Swapping residues in a nanobody against a nucleotidyl transferase domain protein

The target is a polymerase nucleotidyl transferase domain-containing protein from unclassified Elusimicrobiota: MIDQEIVNRTIPILKSYGVARASIFGSFVRGEQTPKSDIDLLIQPPLGMTLFGLGGLCSDLEDALHRPVDLVQYDFIKPSLRKTIMNEKIDIL

The starting binder is a 123-residue nanobody, numbered sequentially along its chain: QVQLVESGGGLVQAGGSLRLSCAASGFTFRRYYMGWYRQAPGKEREFVAAIGRSGGFEYYADSVKGRFTISRDNAKNTVYLQMNSLKPEDTAVYYCAVWSRSSLRSGIGPDYWGQGTQVTVSS

A model of the two together, with the target as the first chain:
């Protein structure tokens, strides 16, 4: 069960960076999270987002969610994990 | 104590390939952005490539796109740079680099560097 507060805090930040497509996956979706778990997000970055733009987005998300956030672009999912991630993900944006 | 140790450099003919490795210790590797810079003789250090925490994004300088591939193995605390179709202009000392969250946000540059590994591409 996904904590709705995580979703509610995440969406506005993603939108402020121009991200229009995002999903949550990983331990938070499977209900296997611990207090130390990262929040795993798939995003489609807007055209022209730089490495530093991505860093800013990640930092703002971590500040808002009070835990580490791992950002993965849909096109860069490890091939060995793609089926699992795409089957478990929950689209939020 | 952050430690970044590059290896895999050497002399190679133009058109050849090399694979660089960077072994990291002293920090929680999976939480940091990793990358490579290089410095040719008489030039400023320049960005080559960067990779996200889980490998979920990759960025490349225009001069190496399509020829170089960055990767990481979080179980081994290692980042790699596969360099193909090498040109004499790729001759440089290659440095492993790490960004913290704050340095990536600020855009100033990496927090830590390795000692570097020499890559020499002969024509």
């Amino acid at each position: 069960m996904i904590d709705q507060e995580i979703v509610n805090r995440t969406i506005p930040i993603l939108k402020s960076y121009g991200v229009a497509r995002a999903s949550i996956f990983g331990s938070f979706v499977r209900g296997e999270q611990t207090p130390k778990s990262d929040i795993d997000l798939l995003i489609q970055p807007p055209l022209g987002m730089t490495l530093f733009g991505l860093g800013g987005l990640c930092s703002d998300l971590e500040d808002a969610l009070h835990r580490p956030v791992d950002l993965v672009q849909y096109d860069f999912i490890k091939p060995s994990l793609r089926k699992t991630i795409m089957n478990e993900k929950i689209d939020i944006l | 104590q952050v430690q970044l140790v590059e290896s895999g450099g050497g002399l190679v003919q133009a058109g050849g390939s090399l694979r660089l490795s960077c072994a990291a210790s002293g920090f929680t590797f999976r939480r940091y952005y990793m990358g490579w810079y290089r410095q040719a003789p008489g030039k400023e250090r320049e960005f080559v490539a960067a990779i996200g925490r889980s490998g979920g994004f990759e960025y490349y300088a225009d001069s190496v796109k399509g020829r170089f591939t960055i990767s990481r193995d979080n179980a081994k605390n290692t980042v790699y740079l596969q360099m193909n179709s090498l040109k004499p202009e790729d001759t440089a000392v290659y440095y492993c680099a790490v960004w913290s969250r704050s340095s990536l946000r600020s855009g100033i540059g990496p927090d830590y560097w390795g000692q570097g590994t020499q890559v020499t591409v002969s024509s």

The site on the target combines a nonpolar helical patch (Leu51, Phe52, Leu54), an acidic helical stretch (Asp60, Glu62, Asp63) and a strand from Val69 to Gln73, with Asp38, Met49 and Phe76 in nearby loops. All structures and binding outcomes here are computed, not measured. Each step is compared with the baseline, the best design so far. Swaps are always in the binder, and target residues are marked as such.

1. Is the Gly55Val and Leu104Met variant an improvement over the baseline, where Gly55 grazes target Phe76 and Leu104 rests on target Leu51, Phe52 and Gly55? No, it is a predicted setback. No reliable pose emerges, so either crowding by valine or a poorer fit of flexible methionine could be responsible.

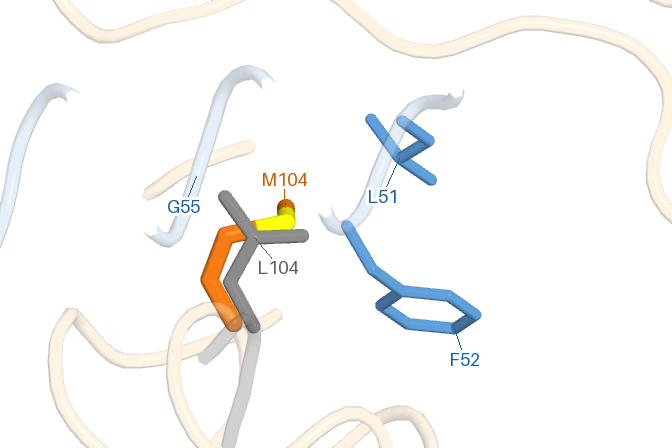
Leu104Met beside target Leu51, Phe52 and Gly55, with the old side chain gray, the new one orange and target residues blue. Only one of the repeated predictions is pictured each time, with dashes for its possible hydrogen bonds; the text goes by what most predictions agree on, which may be fewer bonds.

2. Is the binder improved by Arg53Ile and Phe57Glu? Arg53 forms a salt bridge with target Glu62 and a hydrogen bond to the target's Val69 backbone, while Phe57 lies against target Leu51, Leu54 and Gln73. It appears not; predicted binding worsens sharply. The variant cannot be placed with confidence, but losing a charge pair and putting a carboxylate among leucines could both be costly.

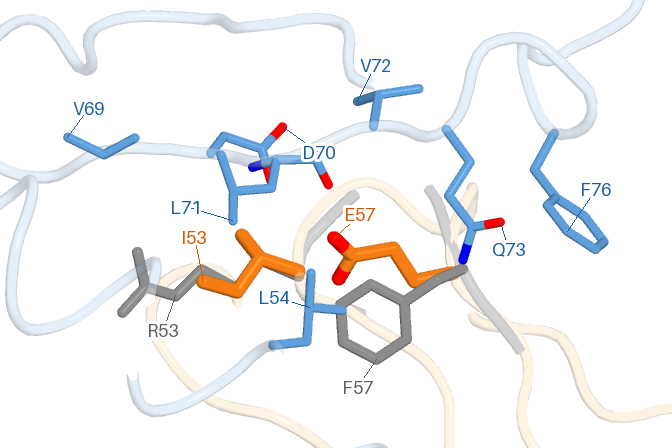
Phe57Glu and Arg53Ile laid onto the earlier pose, near target Leu54, Val69 to Gln73, and Phe76.

3. Does Arg30Val, which removes a CDR1 salt bridge to target Asp38, improve complementarity? No, modelled binding worsens. The new pose is uncertain, though valine cannot pair with aspartate, which suggests that the bridge is useful.

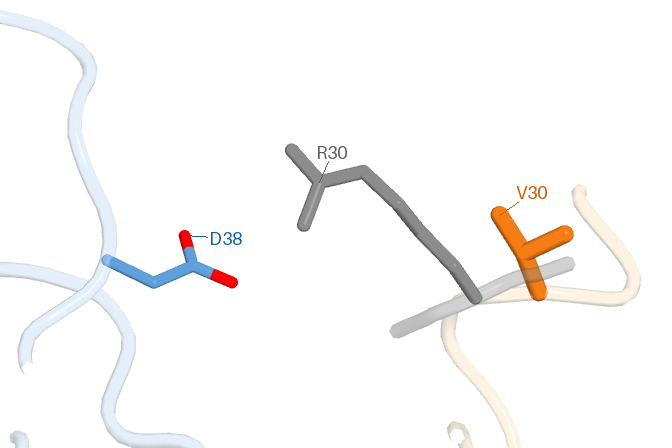
Arg30Val beside target Asp38.

4. What happens to binding with Tyr33Ile and Tyr59Arg? Tyr33 only brushes target Leu54 and Cys58, and Tyr59 sits against target Thr50 and Leu51. Predicted binding increases greatly, and both swaps enter the baseline. Ile33 meets target Leu51, while Arg59 lies along target Leu51 and Leu54 and hydrogen-bonds to the target's Gln73 and Met49 backbone. Arginine's nonpolar stem and polar tip seem suited to this mixed surface, though either swap may supply the gain.

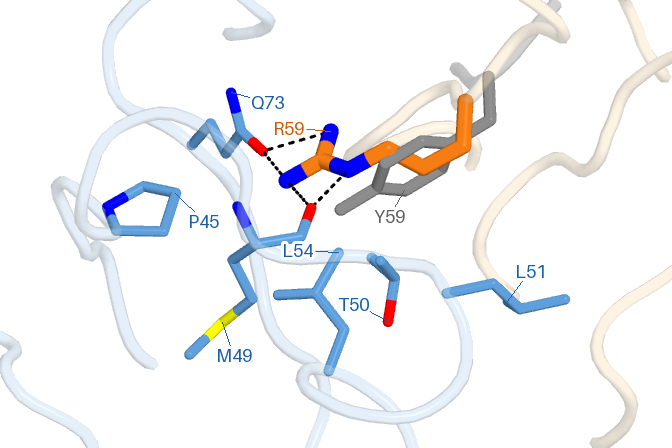
Tyr59Arg among target Met49, Thr50, Leu51, Leu54 and Gln73.

5. Is the Ala50Gly and Ile108Thr variant an improvement, given that Ala50 contacts target Leu51 and Ile108 hardly reaches target Phe52? Yes, it is a predicted improvement, and both swaps are kept. The new residues only skim those same partners. Elsewhere, Phe57 gains contact with target Leu51 and Leu71, and Trp99 with target Phe52, while Arg31 loses a bridge to target Asp38 and Leu104 leaves target Leu51. Smaller residues may let the aromatic rings settle closer.

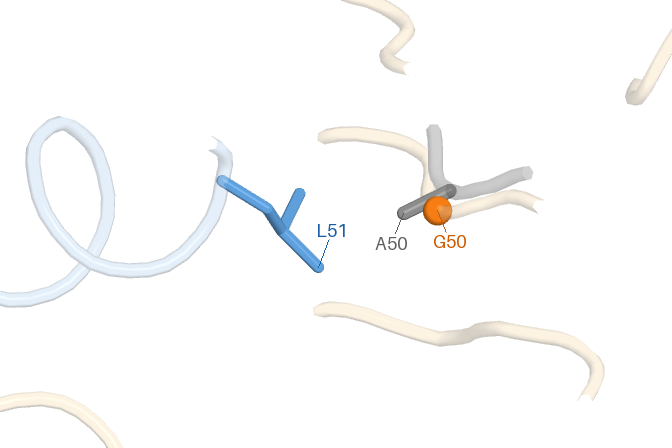
Ala50Gly beside target Leu51.

6. Is the binder improved by Arg59Val and Leu104Val? Arg59 touches target Leu51 and bonds to target Met49 and Gln73, and Leu104 covers target Phe52 and Gly55. It appears not; computed binding falls steeply. There is no dependable pose, but valine shortens the reach at both positions and cannot replace arginine's hydrogen bonds.

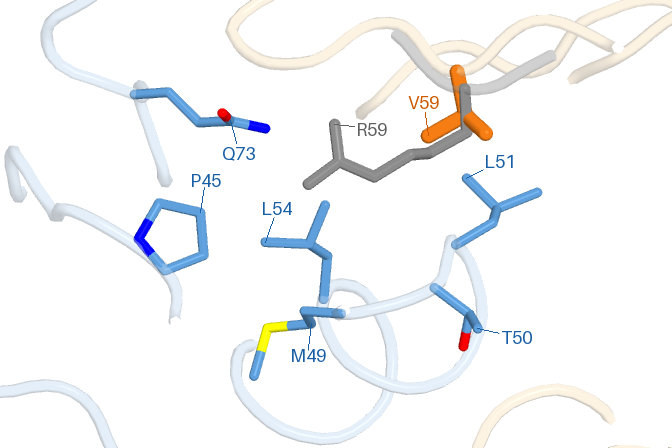
Arg59Val with target Met49, Leu51, Leu54 and Gln73.

7. Do Arg30Glu and Gly56His improve complementarity, where Arg30 pairs with target Asp38 and Gly56 hydrogen-bonds backbone to backbone with target Gln73? No, predicted binding is far weaker. The pose is unresolved. Glutamate plausibly repels the aspartate, and histidine may crowd the backbone pairing.

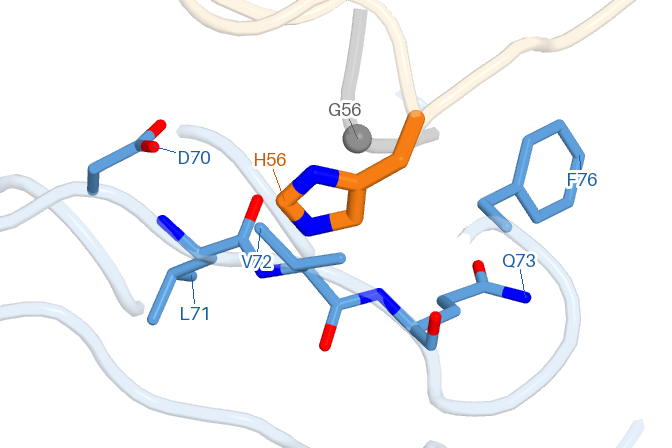
Gly56His laid onto the earlier pose, by target Asp70 to Gln73 and Phe76.

8. What happens to binding if Leu104His replaces the CDR3 leucine lying on target Phe52 and Gly55? Modelled binding decreases. Histidine keeps the contact with target Gly55 but loses target Phe52, so a nonpolar leucine probably fits that ring better than a polar imidazole does.

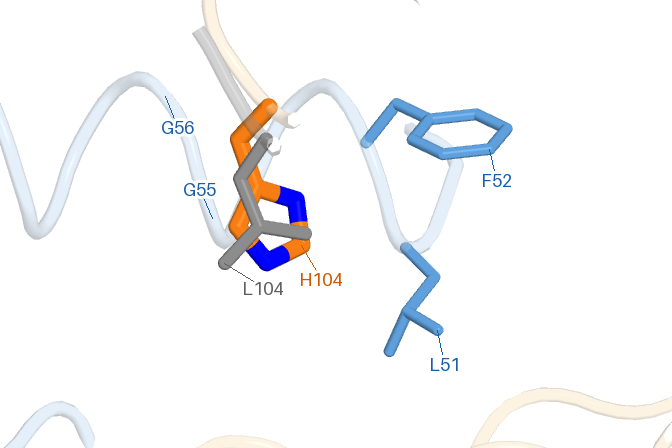
Leu104His near target Leu51, Phe52, Gly55 and Gly56.

9. Is the Arg53Lys variant an improvement over the baseline, whose Arg53 bridges to target Glu62 and bonds to the target's Val69 backbone? Yes, it is predicted to bind better and becomes the baseline. Lysine keeps both interactions, and Arg31 regains its bridge to target Asp38. The smaller charged tip may help neighbouring loops settle, though the unchanged contacts at position 53 do not explain the gain.

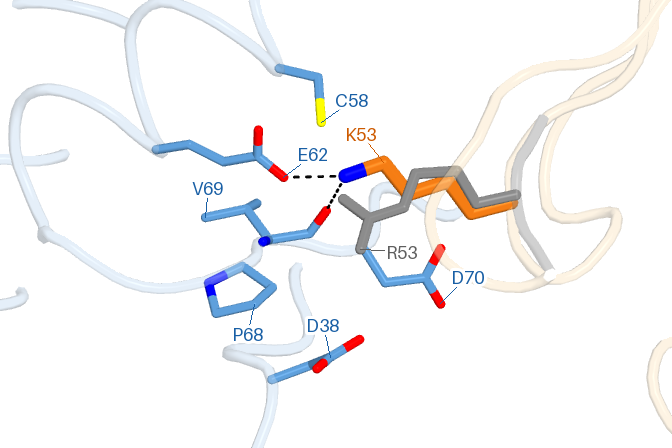
Arg53Lys with target Asp38, Glu62 and Val69.

10. Is the binder improved by Ser54Asp and Arg59Met? Ser54 hydrogen-bonds to target Asp70, and Arg59 spans target Leu51 and Leu54 while bonding to target Met49 and Gln73. It appears not; predicted binding drops heavily. With no trustworthy pose, the likely causes are an acid placed beside an acid and the loss of arginine's polar tip.

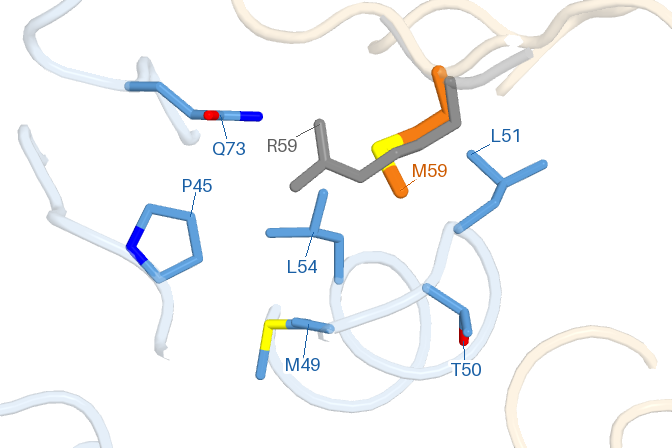
Arg59Met among target Met49, Leu51, Leu54 and Gln73.

11. Do Arg59Leu and Thr108Val improve complementarity, with Arg59 holding those same partners and Thr108 grazing target Phe52? No, computed binding worsens greatly. Val108 still grazes that ring, and Leu59 keeps target Leu51 and Leu54 but lacks the hydrogen bonds. Phe57 also loses target Leu51, and Trp99 loses target Phe52. Nonpolar contact at position 59 seems insufficient, although the second swap may contribute.

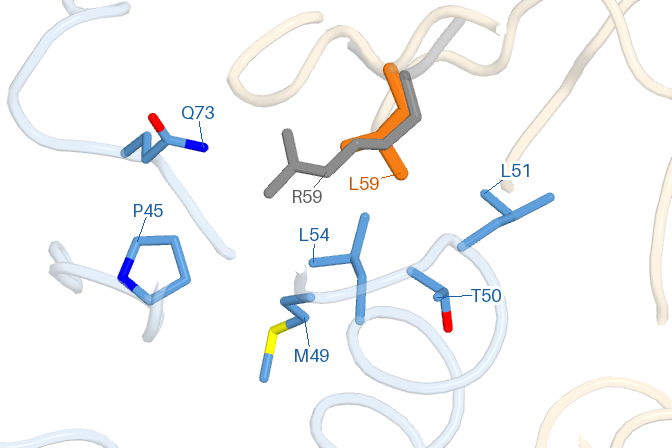
Arg59Leu beside target Met49, Leu51, Leu54 and Gln73.

12. What happens to binding with Gly56Tyr, at the glycine whose backbone pairs with that of target Gln73? Predicted binding decreases sharply. No clear pose results, but the large loss from this swap alone, echoing step 7, suggests that the close approach to the strand needs glycine's small size or backbone freedom.

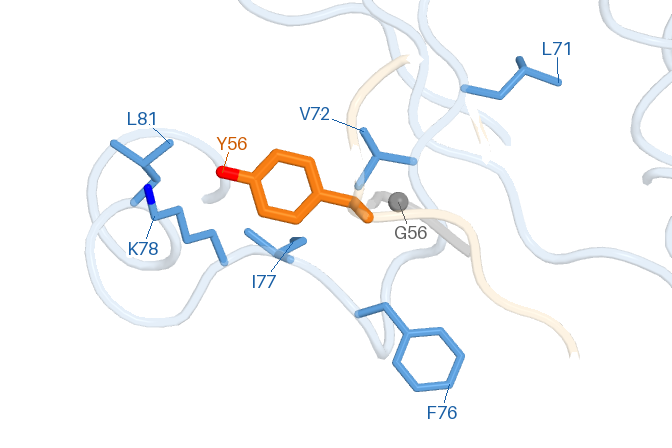
Gly56Tyr near target Leu71, Val72, Phe76 and Lys78.

13. Is the Arg59Ile and Ser103Asn variant an improvement, when Arg59 engages target Met49, Leu51, Leu54 and Gln73 and Ser103 just brushes target Phe52? No, it is a large predicted setback. Asn103 remains marginal, and Ile59 touches both target leucines without forming hydrogen bonds. As in step 11, the missing polar tip is the likelier cause, though it is not isolated.

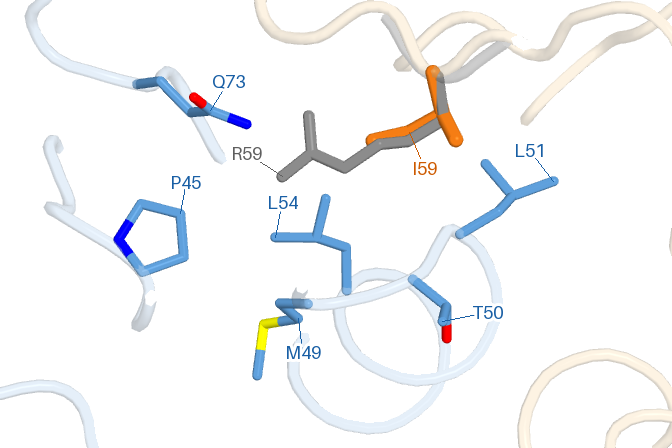
Arg59Ile with target Met49, Leu51, Leu54 and Gln73.

14. Is the binder improved by Arg101Gly, which removes salt bridges to target Glu62 and Asp63 and a hydrogen bond to the target's Ser59 backbone? It appears not; predicted binding is about the same, and the baseline keeps Arg101. Glycine scarcely touches target Ser59. Perhaps the bridges only just repay the cost of ordering arginine and stripping water from the charges.

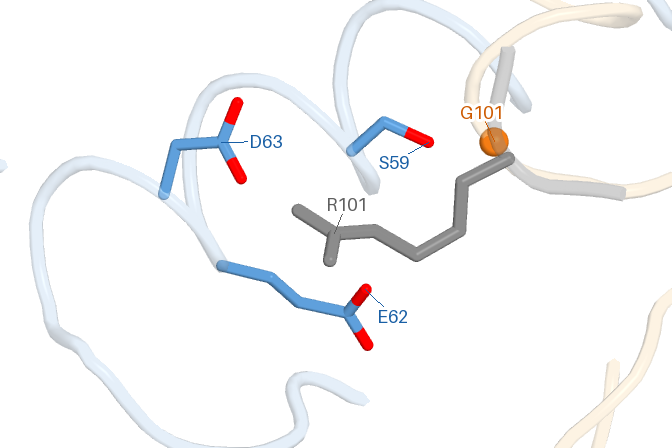
Arg101Gly beside target Ser59, Glu62 and Asp63.

15. Does Ser54Asp alone, at the serine bonded to target Asp70, improve complementarity? No, modelled binding worsens. Asp54 finds a salt bridge with target Lys78, which apparently cannot offset the lost hydrogen bond and the nearby negative charge. The loss is milder than in step 10, suggesting that Arg59Met adds harm there.

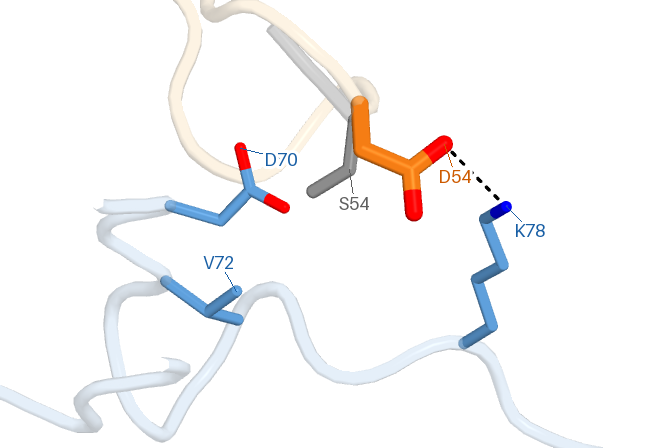
Ser54Asp with target Asp70, Val72 and Lys78.

16. What happens to binding with Phe57Lys and Arg101Tyr? Phe57 nestles among target Leu51, Leu54, Leu71 and Gln73, and Arg101 engages target Ser59, Glu62 and Asp63. Predicted binding decreases greatly, and no pose is convincing. Lysine's charge probably suits the leucines poorly, but tolerance of glycine at position 101 does not show that a bulky tyrosine is harmless.

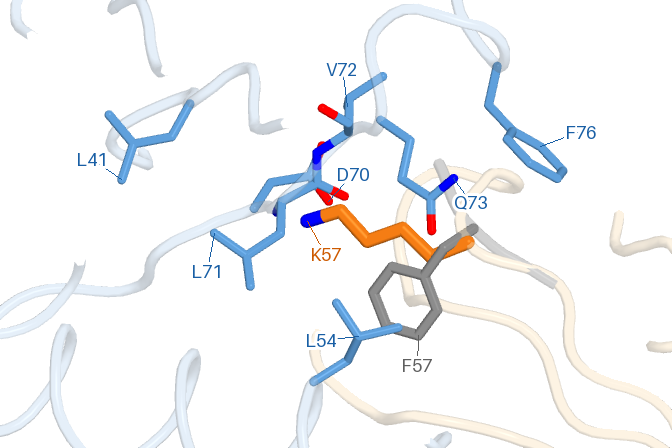
Phe57Lys laid onto the earlier pose, near target Leu54, Leu71, Gln73 and Phe76.

17. Is the Phe57Trp and Arg105Asn variant an improvement? Phe57 occupies that same leucine-rich patch, while Arg105 lies on target Ser59, bonds to its backbone and bridges to target Asp60 and Asp63. No, it is predicted to bind far worse. Its placement is uncertain. Tryptophan may be too large, and short, neutral asparagine cannot replace the salt bridges.

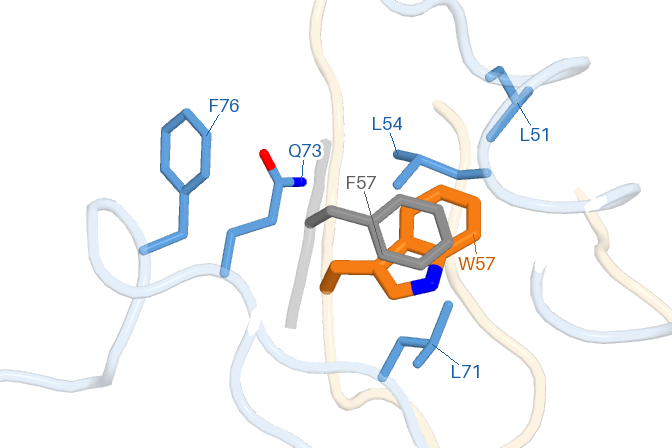
Phe57Trp among target Leu51, Leu54, Leu71, Gln73 and Phe76.

The best design comes from step 9 and carries Tyr33Ile, Ala50Gly, Arg53Lys, Tyr59Arg and Ile108Thr. Its interface is modelled with confidence, and it is predicted to bind far better than the start: QVQLVESGGGLVQAGGSLRLSCAASGFTFRRYIMGWYRQAPGKEREFVAGIGKSGGFERYADSVKGRFTISRDNAKNTVYLQMNSLKPEDTAVYYCAVWSRSSLRSGTGPDYWGQGTQVTVSS

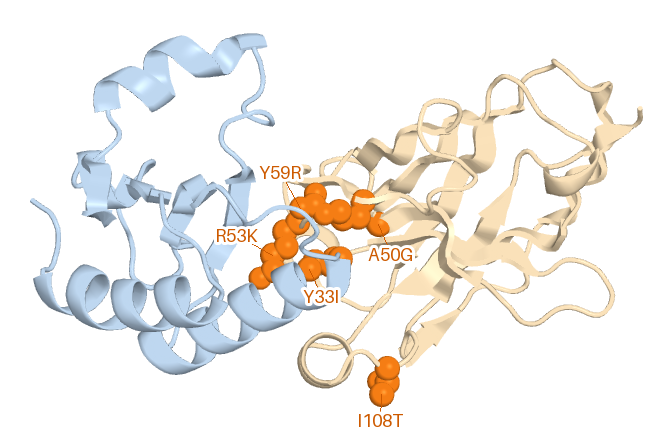
The final complex, with the target pale blue, the binder pale orange and side chains that differ from the start as orange spheres.

The predictions favor an interface built around CDR2. Along the target's strand, that means lysine at 53, serine at 54 and glycine at 56. Against the target's leucines, they favor phenylalanine at 57 and arginine at 59, which combines nonpolar contact with hydrogen bonds, although the evidence for both comes from paired swaps. Ile33, Phe47, Trp99 and Leu104 complete the cover over target Leu51 and Phe52, with small residues at 50 and 108 favored as a pair.

Among the charges, Arg30 facing target Asp38 appears worth keeping, Arg105 may be too, and Arg101 seems dispensable despite its salt bridges. The predictions disfavor bulk at 56, an acid at 54 and histidine at 104. Less directly, they also count against a charge or a larger ring at 57 and a purely nonpolar side chain at 59.